# An antibody Fv against a DUF1413 domain-containing protein

The starting design is an antibody Fv whose VH loops lie against a helix of the target, a DUF1413 domain-containing protein, and reach with VL across a neighboring acidic stretch.

Target sequence: MFEELRAIIAQKVNELEVGSRFNIRDLLGEDWPDGQGAARQLGRDFRANLRDFPEVEDEGKDGENLRWYRRT

Starting design: VH: EVKLVESGGGLVKPGGSLKLSCAASGFTFSFYAMSWVRQTADKRLEWVASIRYSGTAYYSGSVKGRFTISRDIARNILYLQMSSLRSEDTAMYYCARAQGFPSGLNHWGQGTLVTVSS VL: DVVVTQTPLSLPVSLGDQASISCRSSEVVQKSGGQYNLEWYLQKPGQSPKLLIYKASNRLPGVPDRFSGSGSGTDFTLKISRVEAEDLGVYYCFDKRKGSHKFGGGTKLEIK

Predicted starting complex, target first:
């Protein structure tokens, strides 16, 4: 799943304005996986591979348990 | 810049068929979900169909079984094959990019008019 | 099937007035990431619809802060604090859910 979406995620991150915040679910929108297990695994895989996205900083979870990132 | 141009609309009789095209440019076409949305003369909007980056298609109940959304990735064209057309299918048909950050249908074409009449 | 109802159908205003547009879905609007999948669009005369608000309350870049979206559950509202001429047109809410997406019937914002 993540490997299928890697290039798509990279392009969408590159299109963000520098300094803007995002979460992966909103970044993918309609392409977000339907199954809860697949969705959680995708979120974990992106986080585990952040070194491949040098323009992304992890900002941690908010009070609603949603993980946020910033385009640098 | 993202550009979407619909074509293929026209006058068709009930029970007939028509294929709409949407030429896309300014973005990596295969990376984005796309949608067809139609607008009737009374200005009501109706979502018709969507296709994901993977090629998975979704349809509204009003068109399921009669319409097919598809695409030609090599040519950057989104299609809507319409069959068993009815008078209530008369509308302006827009293609839209169904996804992007922020989410939503943030890029729309100008539309192409389909008239279903005897 | 989900039914999405907008009120009013026509909203005559004077420039500078506050405008308020209601959107009600027959079922609770689905959430993604803790936010409701409800959008607001504006169609100006002679143009295609344009997205203004996503996830019920988030403005797109370039949308003036006089626009605000709010609501929860089945009931959502778009407010315009001071209507300008460029705000005239038809507003639509959009309930996005798996297997079905539904627009509201539209609200025409027009000069008295």
């Amino acid at each position: 799943m993540f490997e299928e979406l890697r290039a798509i995620i990279a392009q969408k991150v590159n299109e963000l304005e520098v300094g803007s915040r995002f979460n992966i679910r909103d970044l993918l929108g309609e392409d977000w996986p339907d199954g809860q297990g697949a969705a959680r695994q995708l979120g974990r895989d992106f986080r585990a591979n952040l070194r491949d996205f040098p323009e992304v900083e992890d900002e941690g979870k908010d009070g609603e348990n949603l993980r946020w990132y910033r385009r640098t | 810049e993202v550009k979407l141009v619909e074509s293929g609309g026209g006058l068709v009789k009930p029970g007939g068929s028509l294929k709409l095209s949407c030429a896309a440019s300014g973005f990596t076409f295969s990376f984005y979900a796309m949608s067809w949305v139609r607008q009737t003369a009374d200005k009501r909007l109706e979502w018709v169909a969507s296709i994901r980056y993977s090629g998975t298609a979704y349809y509204s109940g009003s068109v399921k079984g009669r319409f097919t959304i598809s695409r030609d990735i090599a040519r950057n064209i989104l299609y809507l094959q319409m069959s068993s057309l009815r008078s209530e299918d008369t509308a302006m048909y827009y293609c839209a990019r169904a996804q992007g950050f922020p989410s939503g249908l943030n890029h729309w074409g100008q539309g192409t008019l389909v008239t279903v009449s005897s | 099937d989900v039914v999405v109802t907008q009120t009013p159908l026509s909203l005559p205003v004077s420039l500078g007035d506050q405008a308020s547009i209601s959107c009600r879905s027959s079922e609770v609007v689905q959430k993604s990431g803790g936010q409701y999948n409800l959008e607001w669009y504006l169609q100006k005369p002679g143009q295609s619809p344009k997205l203004l608000i996503y996830k019920a309350s988030n403005r797109l870049p370039g949308v003036p802060d006089r626009f605000s979206g709010s609501g929860s559950g089945t009931d959502f509202t778009l407010k315009i604090s001071r209507v300008e001429a460029e705000d005239l047109g038809v507003y639509y809410c959009f309930d996005k859910r798996k297997g079905s997406h539904k627009f509201g019937g539209g609200t025409k914002l027009e000069i008295k």

Numbering runs sequentially along each chain, without an antibody scheme. Binder residues are marked VH or VL, and unmarked residues belong to the target. Every structure and every shift in binding described here is computed, not measured.

On the helix, VH Phe31 rests against Ala7, Ile8 and Gln11, while VH Tyr32 lies along Lys12 and hydrogen-bonds to Glu15. VH Tyr53 meets Leu5, Ile8 and Asp31, and VH Phe101 meets Leu16, Asp26 and Leu27. Salt bridges join VH Arg52 to Asp34, VL Lys55 to Asp26 and VL Lys96 to Glu30. Each variant is compared with the parent, the best design up to that point.

## CDR-L1 and CDR-H1

Is the VL S32G variant going to bind the target worse? No, about equally, by prediction. VL Ser32, in CDR-L1, only grazes Arg25, and glycine grazes Arg25 and Asp26. The serine side chain appears to contribute little that could be lost, and the starting design remains the parent.

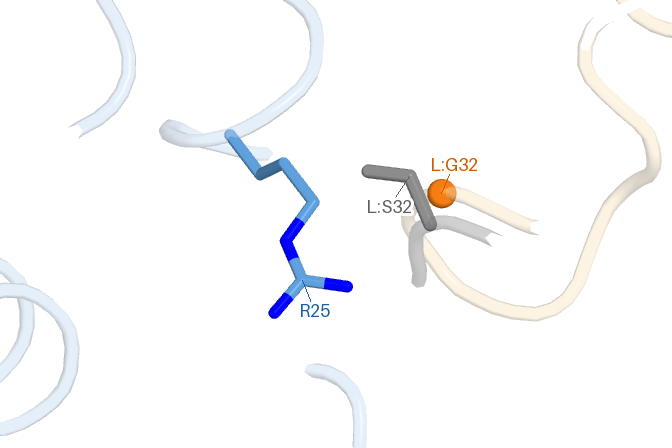
VL S32G beside Arg25, with the old side chain in gray, the new one in orange and target residues in blue. The close-ups each come from a single predicted structure, whose polar contacts are dashed; the discussion ignores those that don't recur across predictions.

What would you expect VH Y32V to do to the strength of binding? Probably weaken it, according to the prediction. The CDR-H1 tyrosine lies along Lys12 and reaches Glu15 with a hydrogen bond, whereas the valine variant cannot be placed reliably on the target. Valine is short and has no hydroxyl, so it plausibly fills neither role.

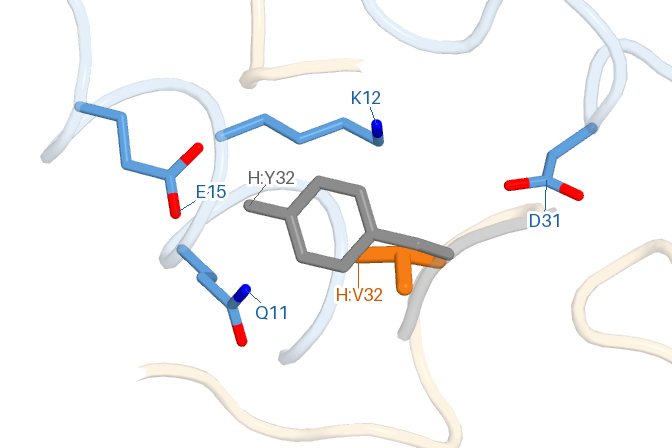
VH Y32V with Gln11, Lys12, Glu15 and Asp31.

In which direction does VL G33N push binding? Nowhere; predicted binding stays put. Glycine at this CDR-L1 position only brushes Arg25 and Leu66. Asparagine settles against both and hydrogen-bonds to Asn23 and Asp26, while VL His101 loses its bond to Glu30. The richer contacts bring no clear benefit, perhaps because polar groups must give up bonds to water to form them.

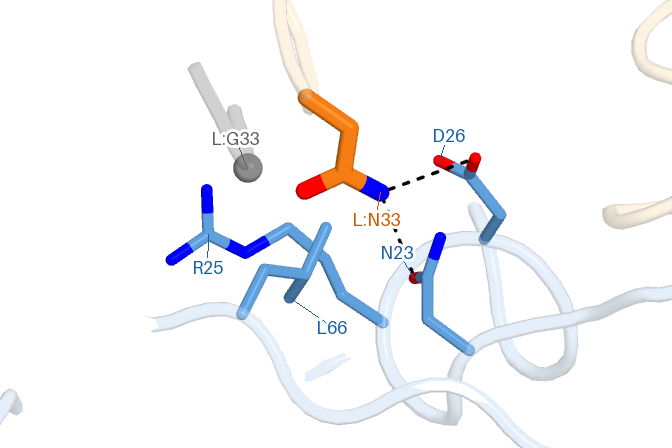
VL G33N among Asn23, Arg25, Asp26 and Leu66.

## Around the first helix and Glu30

What is the call on VH F31T: keep, cut or indifferent? Cut; predicted binding worsens. The phenylalanine, in CDR-H1, covers Ala7, Ile8 and Gln11, and with threonine the model finds no dependable binding position. A small polar side chain is probably a poor cover for this largely nonpolar patch of helix.

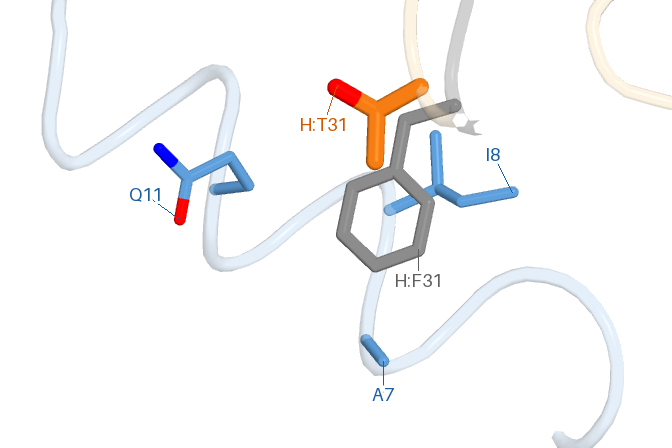
VH F31T facing Ala7, Ile8 and Gln11.

Does VH Y53R raise binding? It doesn't; it lowers it in the prediction. The CDR-H2 tyrosine nestles against Leu5, Ile8 and Asp31, and its backbone hydrogen-bonds to Asp31. The arginine variant's placement is uncertain, so its contacts cannot be read. Despite the acidic residues nearby, a ring may suit the leucine and isoleucine better than a flexible charged chain.

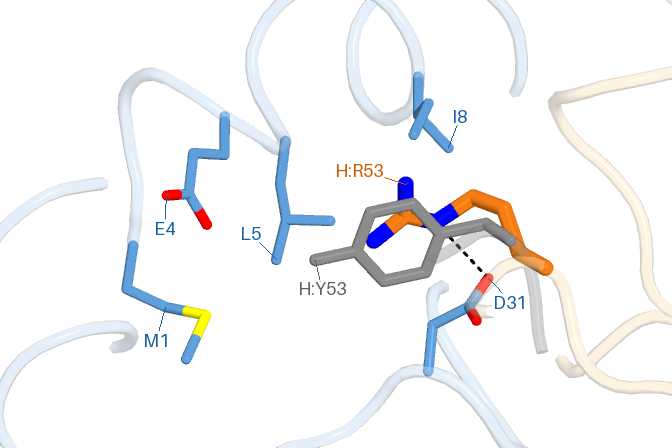
VH Y53R with Met1, Glu4, Leu5, Ile8 and Asp31.

Is the VH Y32K variant going to bind worse? Yes, far worse, as modelled. The tyrosine's contacts with Lys12 and Glu15 give way to a complex too uncertain to interpret. Lysine could in principle pair with Glu15, but it would also bring a positive charge close to Lys12. That may be why it fares worse than valine, although both lack the ring and hydroxyl.

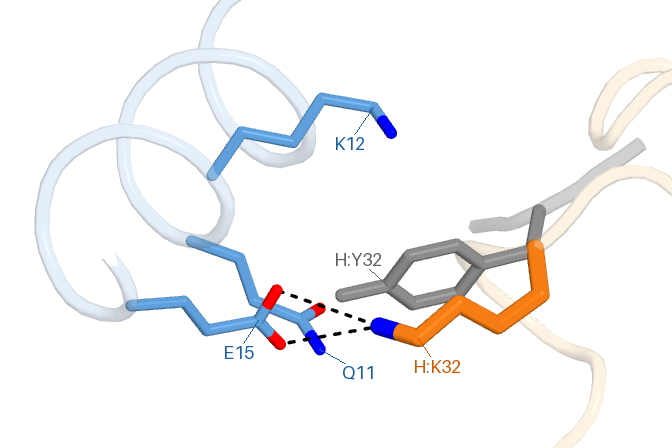
VH Y32K near Gln11, Lys12 and Glu15.

What should VH L31 in place of phenylalanine, the change F31L, do to binding? The prediction is that it weakens it. Leucine preserves the nonpolar character facing Ala7, Ile8 and Gln11, yet no trustworthy arrangement emerges. Hydrophobicity alone seems insufficient, and the flat face of the ring may matter.

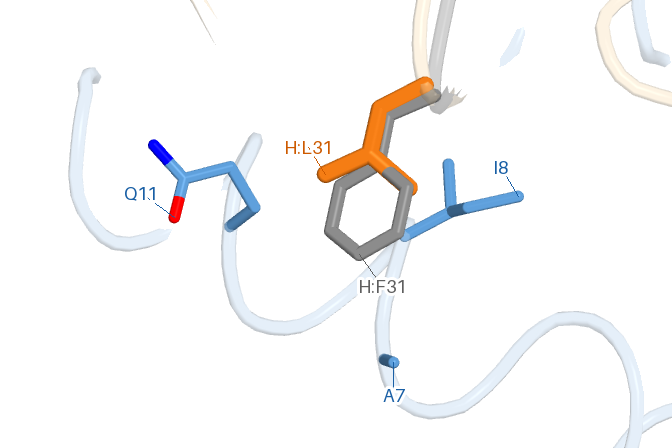
VH F31L against Ala7, Ile8 and Gln11.

Which way does VL H101V move binding? Neither way; computed binding holds level. The histidine, in CDR-L3, hydrogen-bonds to Glu30, while valine makes no lasting contact with the target. The bond is therefore likely to be dispensable in this design.

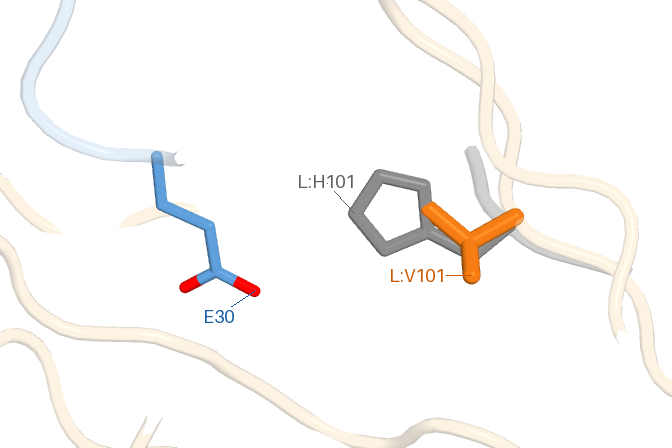
VL H101V near Glu30.

Keep, cut or indifferent on VH F31W? Cut; binding is predicted to worsen. Tryptophan offers Ala7, Ile8 and Gln11 a larger aromatic surface than phenylalanine does, but the variant has no well-supported position on the target. Taken with threonine and leucine, this suggests a site selective for both size and shape.

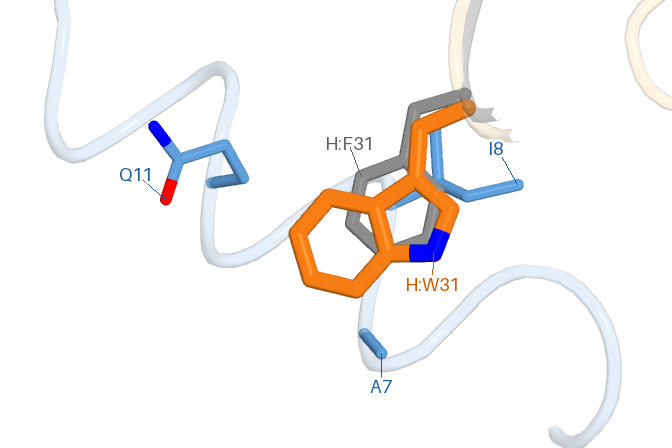
VH F31W beside Ala7, Ile8 and Gln11.

## The VH loops across the site

Does VH S103V raise binding? It doesn't; predicted binding is flat. The serine, in CDR-H3, has no persistent contact with the target, and valine comes to rest against Asp26 and Gly29. An aspartate and a glycine offer little nonpolar surface to bury, which may be why the new contact earns nothing.

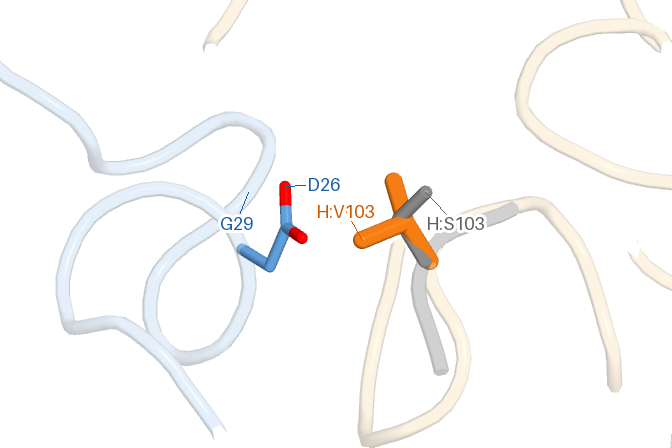
VH S103V with Asp26 and Gly29.

Will the VH A33K variant bind worse? Yes, the prediction is worse. The CDR-H1 alanine lightly touches Glu30 and Asp31, so a positive charge looks attractive there, but the lysine variant cannot be positioned with confidence. One possible reason is that the space fits a methyl group and cannot take a long chain.

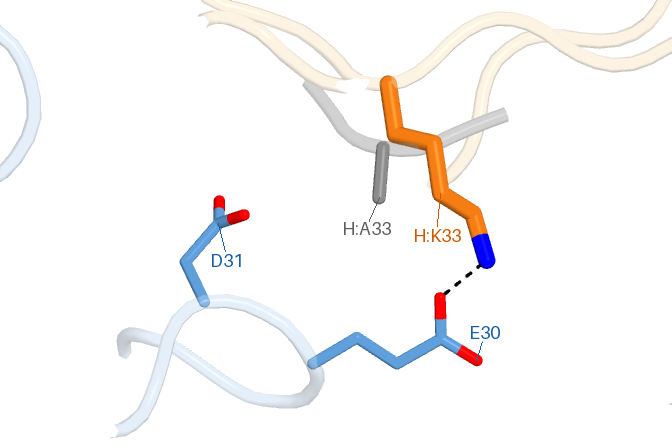
VH A33K next to Glu30 and Asp31.

What effect on binding would you expect from VH F31K? A weakening, by the calculation. Lysine replaces the ring over Ala7, Ile8 and Gln11 with a flexible charged chain, and the binding arrangement again becomes unclear. Like the other replacements here, it presumably cannot reproduce the fit of phenylalanine.

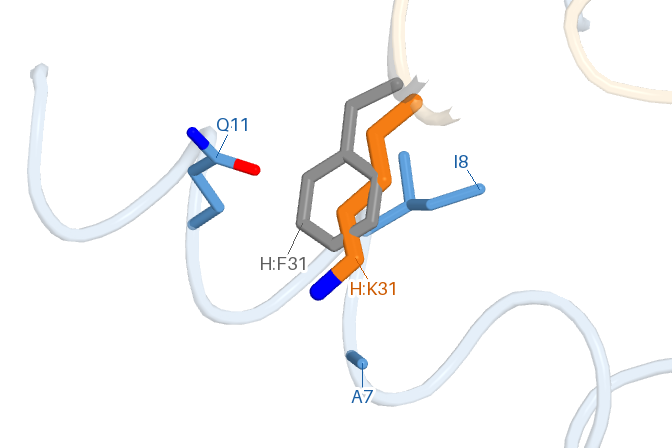
VH F31K alongside Ala7, Ile8 and Gln11.

In which direction does VH F101I push binding? Upward, and by a large predicted margin. Isoleucine at this CDR-H3 position touches the same residues as phenylalanine: Leu16, Asp26 and Leu27. The differences lie elsewhere. VH Tyr32 gains a hydrogen bond to Gln11 while losing its contact with Lys12, VH Tyr53 gains a hydrogen bond to Glu4, and VH Arg52 moves against Asp31.

The smaller, branched side chain may fit the two leucines better and let the other loops seat more favorably, though the local contacts do not establish this. The variant becomes the parent.

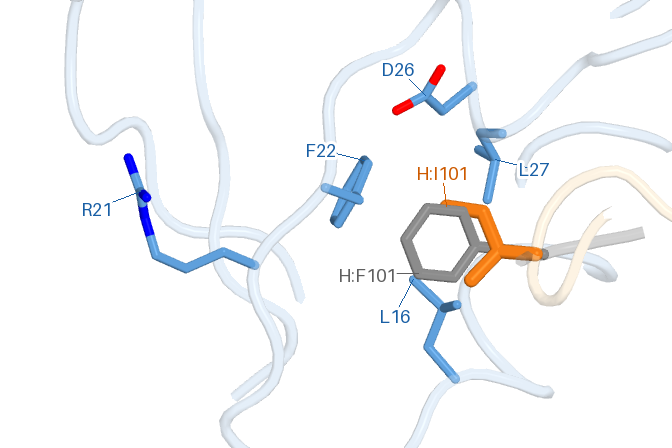
VH F101I among Leu16, Arg21, Phe22, Asp26 and Leu27.

On this parent, is VH Y53R one to keep, cut or be indifferent to? Cut; predicted binding worsens sharply. Arginine retains the contacts with Leu5, Ile8 and Asp31, including the backbone hydrogen bond, but lacks the tyrosine's bond to Glu4. In addition, VH Arg52 loses contact with Asp31, VH Tyr58 loses a hydrogen bond to Asp34, and VL Lys98 no longer rests against Asp34. The tyrosine may both grip the helix and steady its neighbors, which would fit the loss seen on either parent.

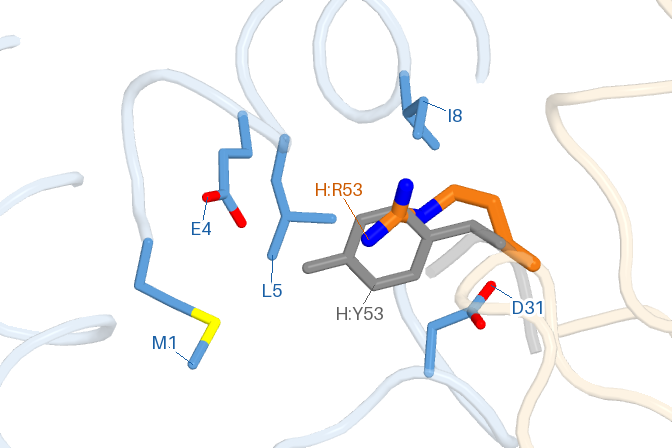
VH Y53R shown with Met1, Glu4, Leu5, Ile8 and Asp31.

## Around Gln11 and Glu30

Does VH T28I raise binding? It doesn't; the modelled binding is about the same. The threonine hydrogen-bonds to Gln11, which isoleucine merely skims. VH Tyr32 also loses its bond to Gln11, and VH Arg52 its contact with Asp31. These interactions seem to count for little, so the last two are unlikely to explain the gain from VH F101I by themselves.

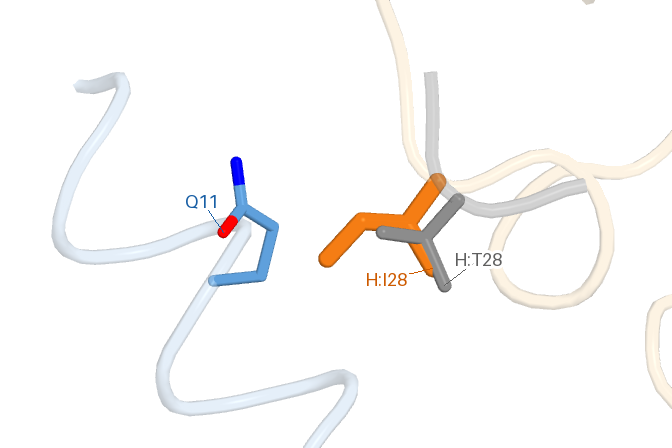
VH T28I beside Gln11.

Is the VL H101Y variant going to bind worse? No, it is expected to bind about equally. In this parent the histidine only grazes Glu30, while tyrosine lies against it and forms a hydrogen bond. VH Tyr32 regains Lys12, and VH Arg52 loses contact with Asp31. Since valine was also neutral on the earlier parent, this position appears to have little influence.

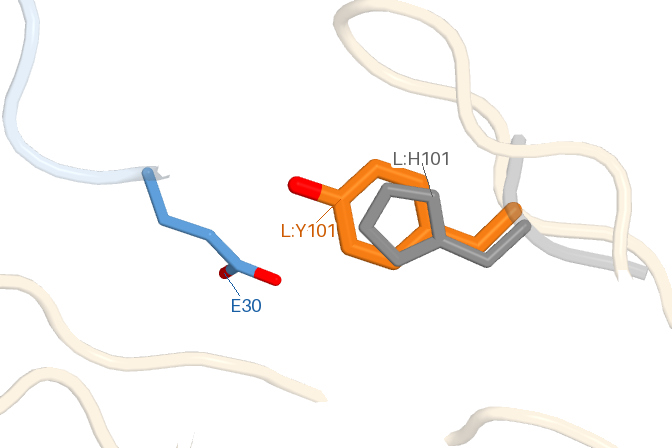
VL H101Y with Glu30.

What would you expect VH A98F to do to binding? Probably strengthen it, the prediction says. The CDR-H3 alanine is only just in reach of Glu30, and phenylalanine sits against it. VH Tyr32 recovers its contact with Lys12, while VH Arg52 no longer rests against Glu30. The ring may fill spare space beside the glutamate's methylene groups, which provide nonpolar surface despite the charged tip. This variant becomes the parent, retaining VH F101I.

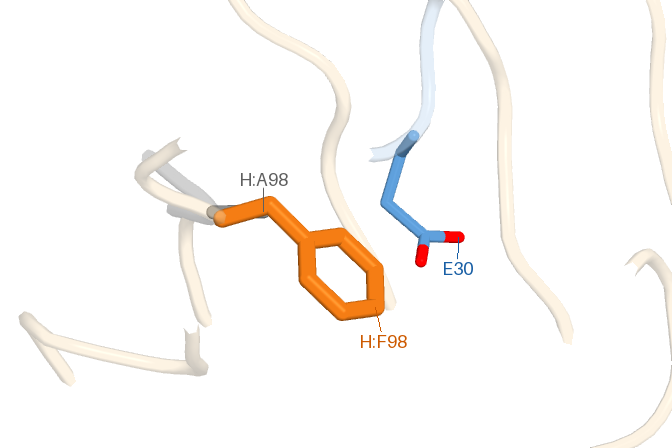
VH A98F facing Glu30.

Where does VH T28H push binding? Nowhere much, by prediction. Histidine leans on Gln11 where threonine hydrogen-bonded to it. VH Gln99 gains a backbone hydrogen bond with Lys12 and a bond to Glu15, while VH Tyr32 loses its bond to Gln11. As with isoleucine, the position seems tolerant of rearranged contacts, and the parent stands.

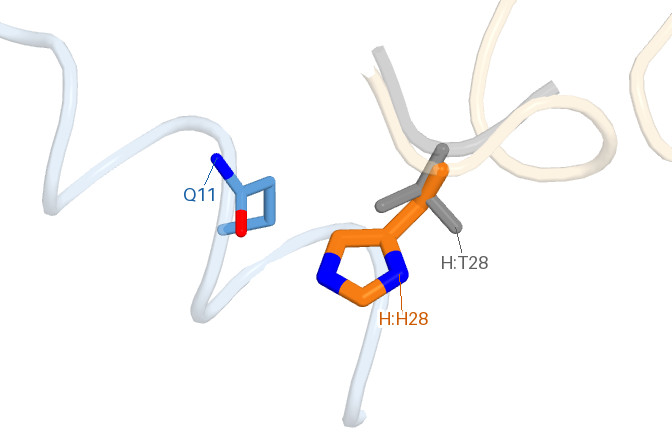
VH T28H near Gln11.

## The interface as a whole

The best design carries VH A98F/F101I, with VL unchanged. It is predicted to bind far better than the starting design, and its interface is modelled with confidence.

Final design: VH: EVKLVESGGGLVKPGGSLKLSCAASGFTFSFYAMSWVRQTADKRLEWVASIRYSGTAYYSGSVKGRFTISRDIARNILYLQMSSLRSEDTAMYYCARFQGIPSGLNHWGQGTLVTVSS VL: DVVVTQTPLSLPVSLGDQASISCRSSEVVQKSGGQYNLEWYLQKPGQSPKLLIYKASNRLPGVPDRFSGSGSGTDFTLKISRVEAEDLGVYYCFDKRKGSHKFGGGTKLEIK

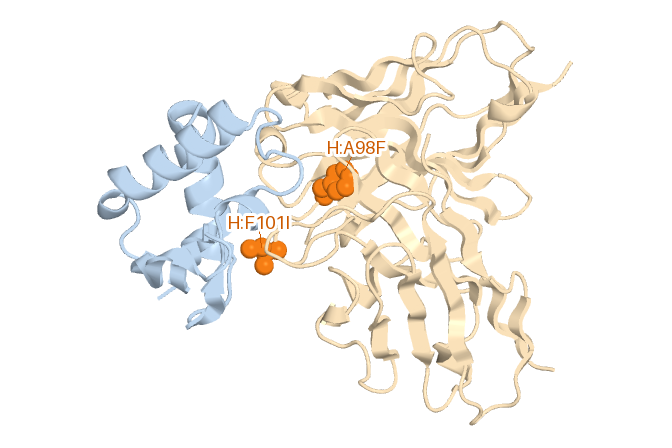
The whole final complex, with the target in pale blue, the binder in pale orange and the side chains that differ from the start as orange spheres.

Against the target's first helix, the predictions favor specific aromatic side chains. VH Phe31 covers Ala7, Ile8 and Gln11, and smaller, larger and charged replacements all fare worse. VH Tyr32 combines a ring beside Lys12 with hydrogen bonds to Gln11 and Glu15, and VH Tyr53 does likewise with Leu5, Ile8 and Glu4. In CDR-H3, the predictions favor branched isoleucine over phenylalanine at VH 101, against Leu16 and Leu27, and phenylalanine over alanine at VH 98, beside Glu30.

VH Arg52 and VL Lys55 keep their salt bridges to Asp34 and Asp26, although no variant tests their importance. The changes tried at VH 28 and 103 and at VL 32, 33 and 101 leave predicted binding about level, even when they add hydrogen bonds. Despite the target's many acidic residues, the predictions argue against lysine at VH 31, 32 or 33 and arginine at VH 53. They favor preserving the rings on the helix and fitting side-chain shape closely in CDR-H3.